The surface this nanobody covers on its target, an antirestriction protein from Enterobacterales, takes in a helical stretch, a neighbouring strand and the loops around them. All structures and outcomes described here are computed predictions, and none comes from an experiment.

The target sequence is: FRDSIPQWVALEPRVFGWMDRLCEDYCGGIWNLYTLNNGGAFMAPEPDDDDDETWVLFNAMNGNRAEMSPEAAGIAACLMTYSHHACRTECYAMTVHYYRLRDYALQHPECSAIMRIID

The starting nanobody is: QLQLVESGGGLVQPGGSLRLSCEASGFTSSIDASGWYRQAPGKQRELVAFIYSDGSTDYADSVKGRFTISRDNAKNTVYLQMNSLRPEDTAIYYCATLAWIDDSLTKARLYWGKGTPVTVSS

A model of the two together, with the target as the first chain:
Amino acid sequence: FRDSIPQWVALEPRVFGWMDRLCEDYCGGIWNLYTLNNGGAFMAPEPDDDDDETWVLFNAMNGNRAEMSPEAAGIAACLMTYSHHACRTECYAMTVHYYRLRDYALQHPECSAIMRIID
Amino acid sequence: QLQLVESGGGLVQPGGSLRLSCEASGFTSSIDASGWYRQAPGKQRELVAFIYSDGSTDYADSVKGRFTISRDNAKNTVYLQMNSLRPEDTAIYYCATLAWIDDSLTKARLYWGKGTPVTVSS
Repeated sequence: FRDSIPQWVALEPRVFGWMDRLCEDYCGGIWNLYTLNNGGAFMAPEPDDDDDETWVLFNAMNGNRAEMSPEAAGIAACLMTYSHHACRTECYAMTVHYYRLRDYALQHPECSAIMRIID
Repeated sequence: QLQLVESGGGLVQPGGSLRLSCEASGFTSSIDASGWYRQAPGKQRELVAFIYSDGSTDYADSVKGRFTISRDNAKNTVYLQMNSLRPEDTAIYYCATLAWIDDSLTKARLYWGKGTPVTVSS
């Protein structure tokens, strides 16, 4: 797996599989790549013209439900993907990207919703 | 028009083999990765195998050592060789292609085929 390439998030199709798993209404679409000042990155669904758009996520593994923006939903899907990949492969780069994204999520306005899904 | 056309599915006995094919057409942007998902009745769709533009591969743990993904760039076709098939491999198999839709490589879309059923039973 890629250790430090900026487009590595788009190379991990498991992010889209996690979104499909977490969001019943998810039906595909365009995803945008976001890079973070701390060197992390994530992808999230491109929002509609309506800034009030909310998605309902449910994690069957912990039974938790939360409503959040498409951006926050993408962060949650990426966190799930990064953590499971890092554990499965012992990949240092994925571990680094997990903690960088987690630090960003802790400061995100929707932190509570994100943390509820990934708990 | 972007299209993914799967073929090669069918009915096979346990221990048998099948080779799935997925031909991609109409893509004008960079294809970053191609591969296969599957969905069994009443279950969530799961990743089976993907091959990336640099030739690296990724497999679900449940199929490692039994399935092999490969690509023919001249034909824009991705193959999944499925050996030692088991009843739990029964599912609809979907070809999927992850493509960058912009020149800056900042927007991506995952495209799906219509699916090809695979049934493993005696």

Numbering runs sequentially along each chain and follows no antibody scheme. At the outset, binder Y37, L47, F50 and Y52 gather around target P13, while binder L98 and L110 rest against target F16. CDR3 runs beside the target strand, its T106 and A108 making backbone hydrogen bonds to target L33 and W31. Each step edits the parent, the best design so far, and is judged against it.

The first step, D to S at position 54, is predicted to be strongly deleterious. This CDR2 aspartate has no consistent partner on the target, yet the serine variant cannot be placed reliably. The contacts do not explain the loss, and the parent stays.

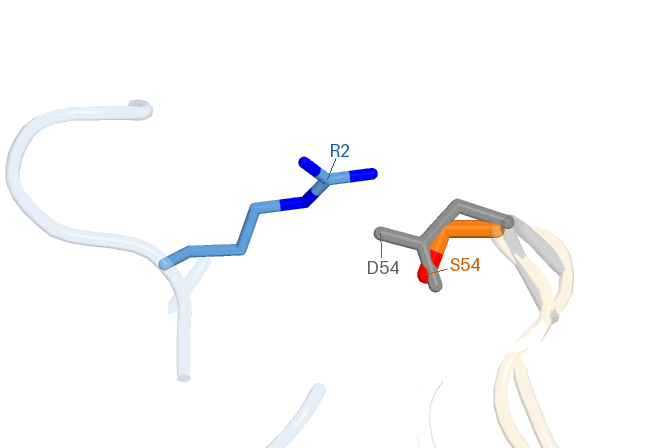
D to S at position 54, overlaid on the parent's pose, with the old side chain gray, the new one orange and target R2 blue. In every panel, a dashed line is a polar contact in that particular model; some don't hold up in repeat predictions, and the text doesn't count them.

With W to N at position 100, predicted affinity decreases sharply. The CDR3 tryptophan lies against target A10, and without it no dependable binding mode emerges. A small polar amide probably cannot replace the broad nonpolar face of an indole, and W100 is retained.

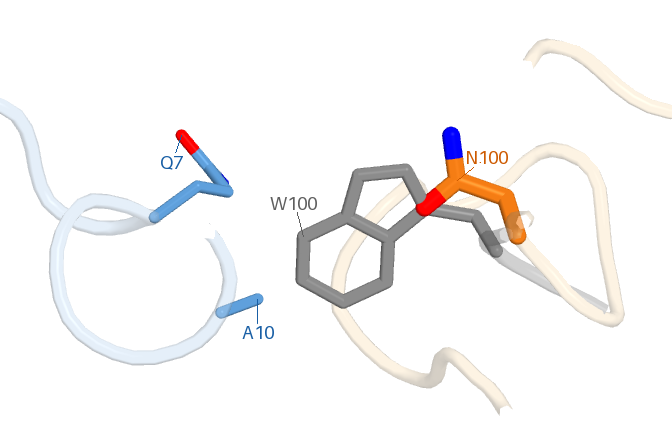
W to N at position 100, overlaid on the parent's pose, with target Q7 and A10.

Changing F to Y at position 50 makes the modelled interaction weaker. Binder F50, in CDR2, sits against target P13, whereas the variant's placement is uncertain. The only addition is a hydroxyl, which may be hard to accommodate among the side chains around that proline. The edit is dropped.

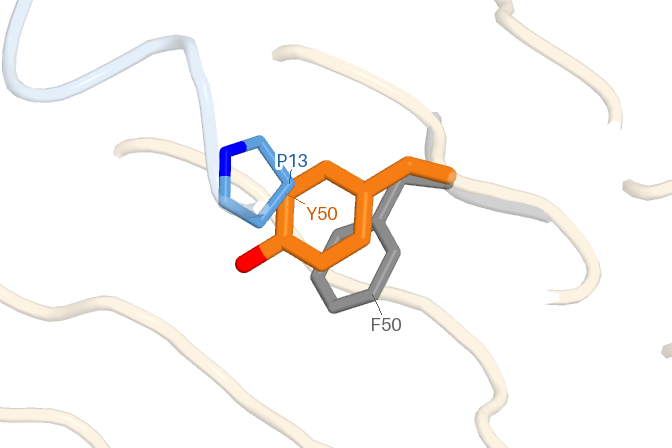
F to Y at position 50, overlaid on the parent's pose, with target P13.

Nearby, Y to L at position 52 is predicted to destabilize the complex. The tyrosine touches target L11 and P13 and hydrogen bonds to the L11 backbone. Leucine offers neither a flat ring nor a hydroxyl, which may be why the variant finds no convincing fit. Y52 stays.

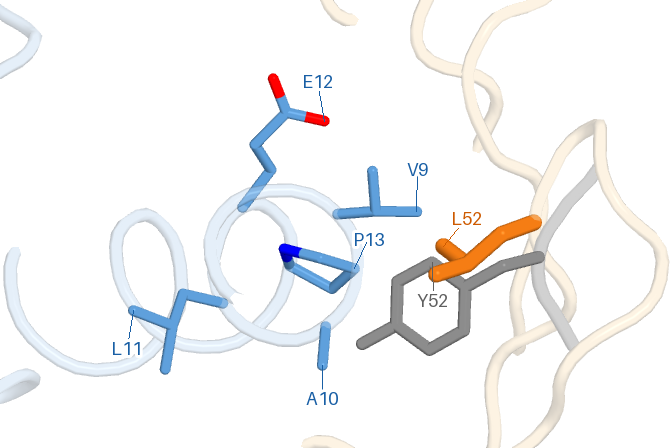
Y to L at position 52, with the target stretch from V9 to P13.

In CDR3, K to D at position 107 makes the modelled interaction much weaker. The lysine lies along target I30 and forms a salt bridge with target E46. Aspartate is shorter and would put a negative charge near that glutamate, a plausible reason why the variant has no well-defined placement. It is discarded.

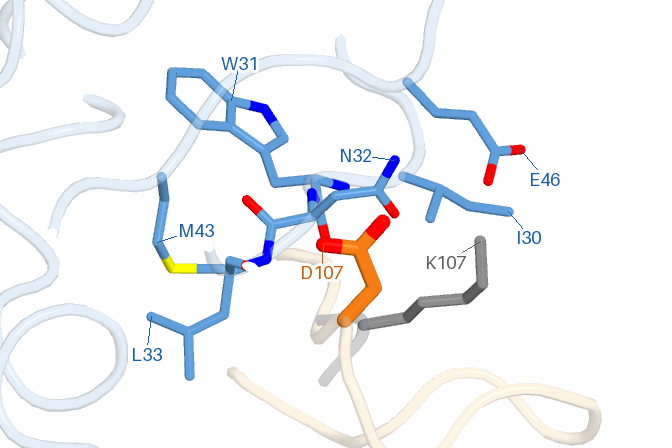
K to D at position 107, overlaid on the parent's pose, with target I30, N32 and E46.

In CDR1, D to Y at position 32 is predicted to be beneficial. The aspartate contacts only target L11, while the tyrosine reaches both L11 and W8. An aromatic ring likely suits this hydrophobic patch better than a carboxylate, which is costly to shield from water. The Y32 design becomes the parent.

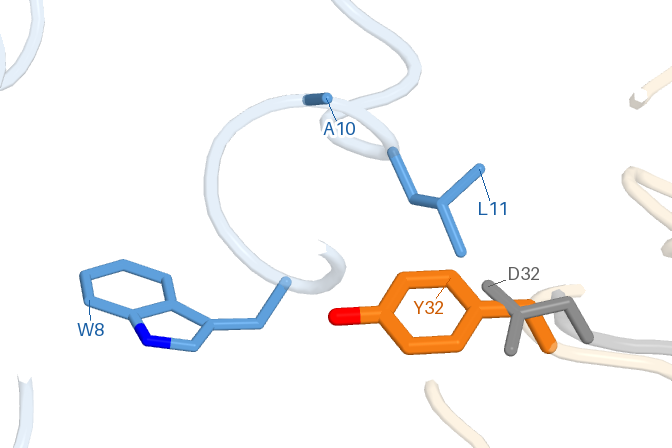
D to Y at position 32, with target W8, A10 and L11.

The next step pairs L to D at position 98 with T to V at position 106, and predicted affinity falls steeply. In the parent, L98 sits against target L11 and F16, and T106 bonds to target L33 backbone to backbone. The variant has no trustworthy pose. A charge among hydrophobic side chains seems the likelier problem, since valine can still make backbone bonds, but the edits are not tested separately. Neither is kept.

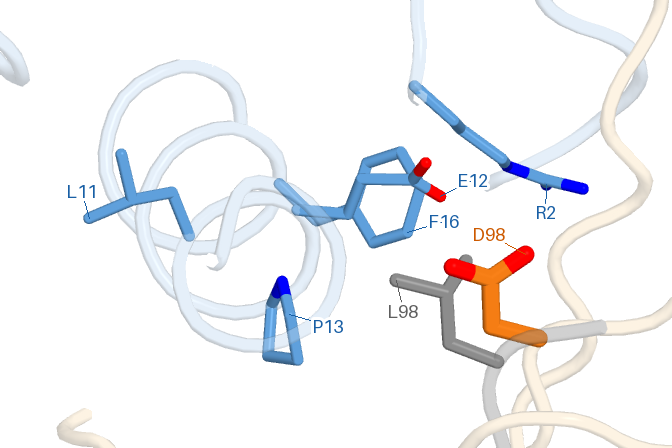
L to D at position 98, with target L11, P13 and F16.

Together, L to I at position 105 and K to Y at position 107 are predicted to destabilize the complex severely. Binder L105 only grazes target Q7 and L33, whereas K107 contacts target I30, hydrogen bonds to N32 and pairs with E46. How the variant would sit is unresolved. Loss of the positive charge could account for this, though a cost from the branched isoleucine cannot be excluded. The parent is unchanged.

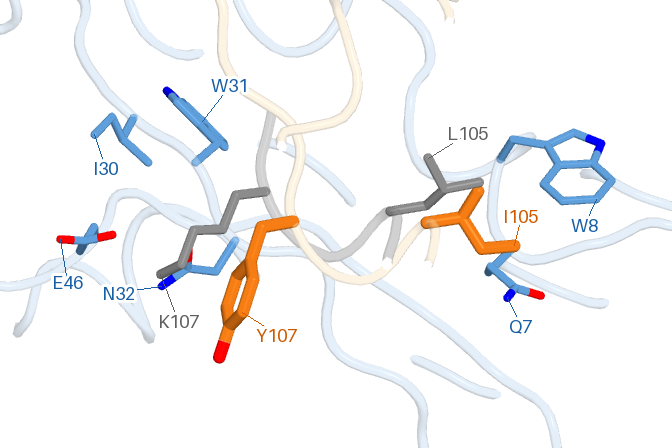
K to Y at position 107 and L to I at position 105, with target Q7, I30, N32 and E46.

Combining K to R at position 107 with L to F at position 110 makes the modelled interaction stronger. Arginine keeps the salt bridge to target E46 but gives up the lysine's contacts with I30 and N32. Phenylalanine stays on target F16, as the leucine does, and adds a backbone hydrogen bond to target G29, apparently extending the pairing along the strand. Elsewhere, binder Y52 loses a hydrogen bond to target E12, binder D58 a salt bridge to target R88, and binder W100 its contact with target Q7. The aromatic packing and new backbone bond may outweigh these losses, but neither edit can be credited alone. Both pass into the new parent.

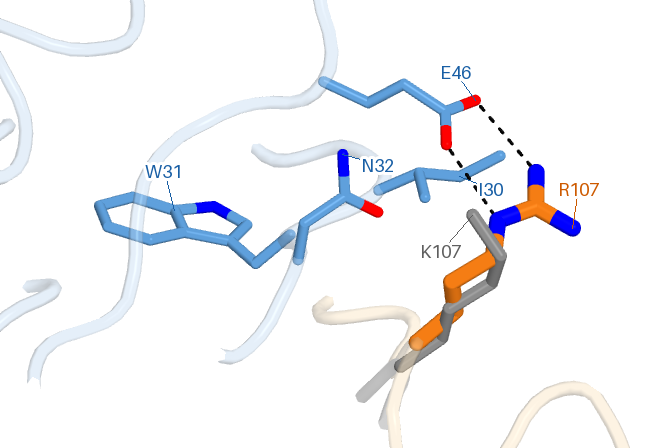
K to R at position 107, with target I30, W31, N32 and E46.

From there, F to E at position 110 is predicted to be highly deleterious. The glutamate still touches target F16, keeps the backbone bond to G29 and adds a hydrogen bond to Y26, while binder L98 gains contact with target P13. These contacts alone would not suggest a loss. Presumably the new hydrogen bond cannot repay the cost of holding a charge against an aromatic ring. F110 remains.

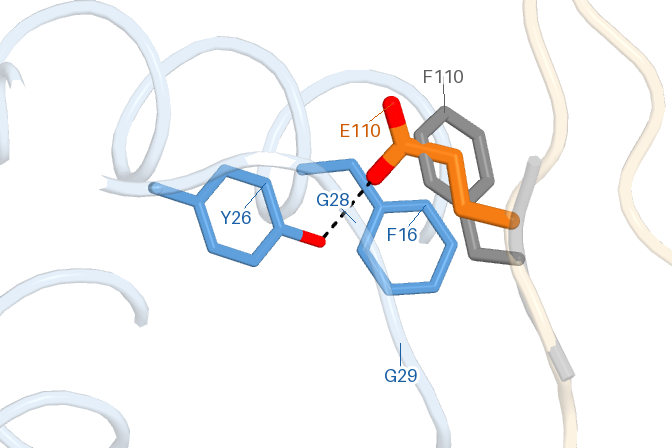
F to E at position 110, with target F16, Y26, G28 and G29.

Predicted affinity decreases with D to W at position 58. This CDR2 aspartate sits close to the like charge of target E12, but also forms a salt bridge with target R14. Tryptophan removes both interactions and simply leans on R14. The salt bridge appears to be worth more than the new packing and the relief from repulsion, and the parent keeps D58.

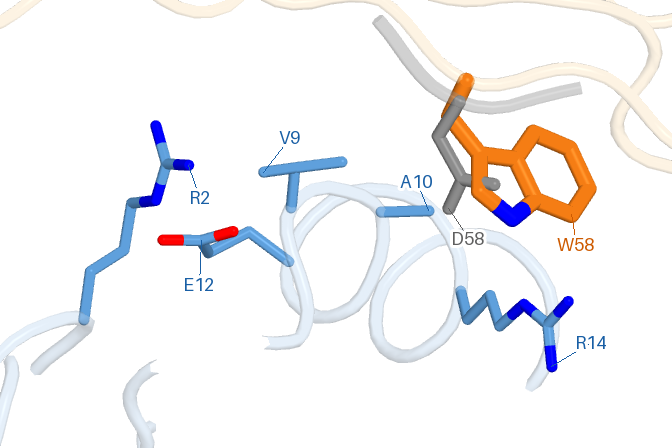
D to W at position 58, with target residues including E12 and R14.

With F to Y at position 110, the modelled interaction gets far weaker. Where phenylalanine engages target F16 and the G29 backbone, tyrosine holds no persistent contact. Taken with the glutamate result, this suggests that the site tolerates polar groups poorly, even on an otherwise identical ring. The edit is not carried forward.

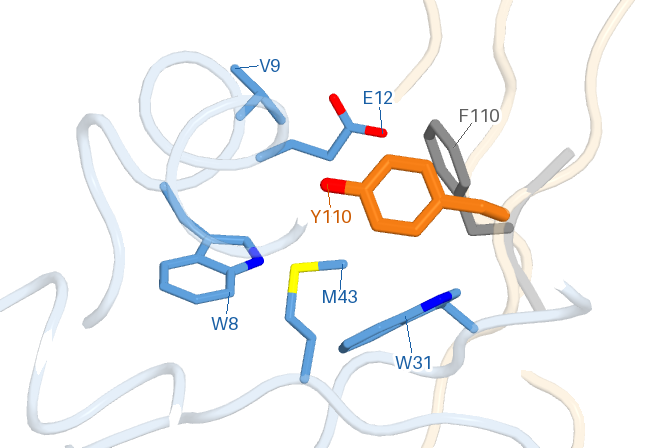
F to Y at position 110, with the parent overlaid on the variant's pose and target W8, V9, E12, W31 and M43 drawn.

The edit L to Y at position 98 is predicted to be deleterious. Leucine touches both target L11 and F16, while tyrosine keeps only F16. A compact aliphatic side chain probably fits between the two better than a long, rigid ring with a polar tip. L98 is retained.

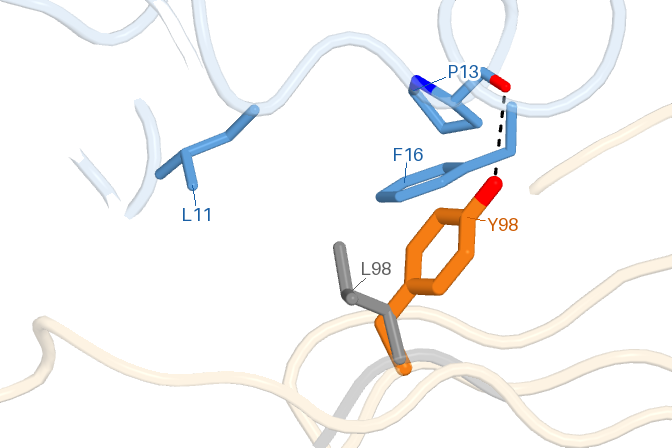
L to Y at position 98, with target L11, P13 and F16.

Making Y to N at position 32 along with F to L at position 50 greatly lowers predicted affinity. The asparagine loses the tyrosine's hold on target L11 and merely brushes V9 and E12, while the leucine still meets target P13. The binder shifts, taking its W100 off target L11 and its D58 away from target E12. Lost hydrophobic cover over L11 is a reasonable explanation, but either edit could contribute, and both are dropped.

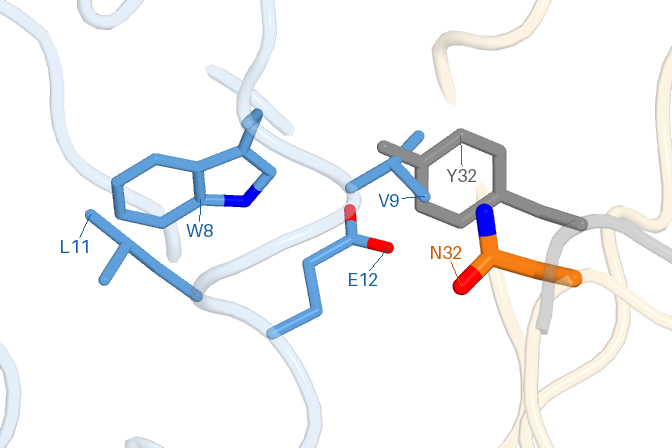
Y to N at position 32, with target W8, V9, L11 and E12.

A charge reversal, R to E at position 109, is predicted to stabilize the complex. The parent's arginine rests on target I30, whereas the glutamate only skims G29 and I30. Meanwhile binder Y111 settles onto target G28 and G29. The benefit may therefore be indirect, with this part of CDR3 adjusting so that a ring can lie over the two glycines. The E109 design becomes the parent.

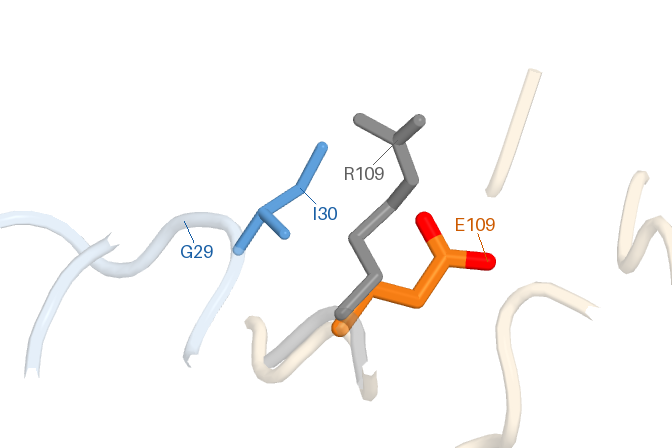
R to E at position 109, with target G29 and I30.

With R to N at position 107, predicted affinity drops a long way. The arginine's salt bridge to target E46 is unavailable to a short, neutral asparagine, and the variant cannot be positioned with any certainty. As with the other substitutions here, the result points to a need for a long, positively charged side chain. R107 stays.

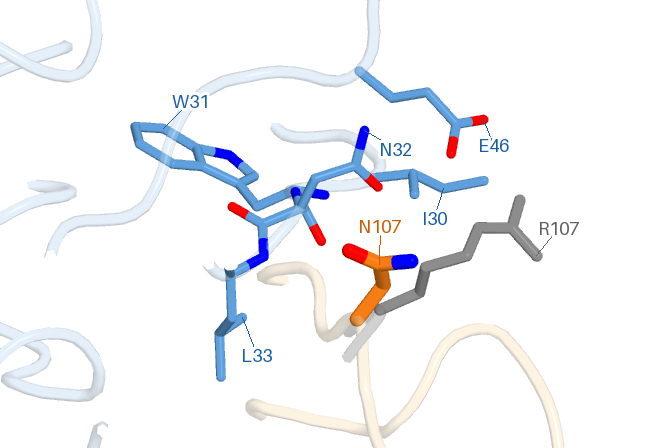
R to N at position 107, overlaid on the parent's pose, with target I30, N32 and E46.

The best design overall carries D to Y at position 32, K to R at position 107, R to E at position 109 and L to F at position 110. Its modelled interaction is much stronger than that of the starting nanobody, although the interface is predicted with only moderate confidence.

Its sequence is: QLQLVESGGGLVQPGGSLRLSCEASGFTSSIYASGWYRQAPGKQRELVAFIYSDGSTDYADSVKGRFTISRDNAKNTVYLQMNSLRPEDTAIYYCATLAWIDDSLTRAEFYWGKGTPVTVSS

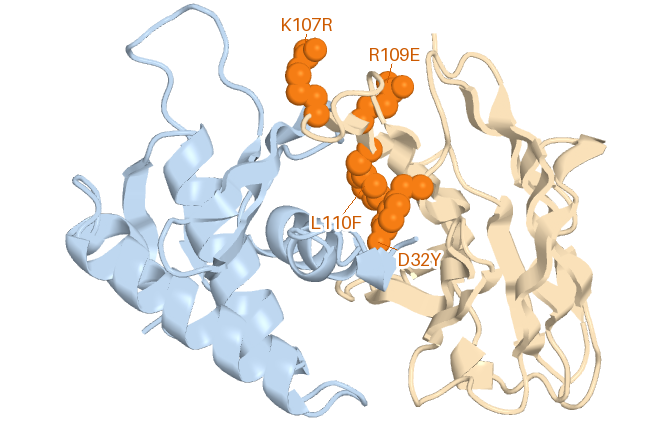
The final complex, with the target pale blue, the binder pale orange and the side chains that differ from the start as orange spheres.

Against this target, the predictions favor a CDR3 that pairs with the strand, using the backbone at binder positions 106, 108 and 110 to bond with target L33, W31 and G29. Alongside that pairing, they favor lysine or arginine at binder position 107 to reach target E46, and nonpolar side chains on target F16, with leucine at 98 and phenylalanine at 110 the best combination tried. Glutamate is preferred to arginine at 109, perhaps because it lets binder Y111 meet the target's glycines.

On the helical side, the favored arrangement covers target L11 with the rings of binder Y32 and W100, sets binder F50 and Y52 against target P13, and pairs binder D58 with target R14. Framework residues Y37, Q44, L47 and W112 also make contact, but are untested. The binder changes to avoid, as far as these predictions go, are removing the positive charge at 107, adding a charge or hydroxyl at 98 or 110, adding a hydroxyl at 50, giving up the rings at 32, 52 or 100, and trading the salt bridge at 58 for bulk. They also favor keeping binder D54, even though no steady contact accounts for its importance.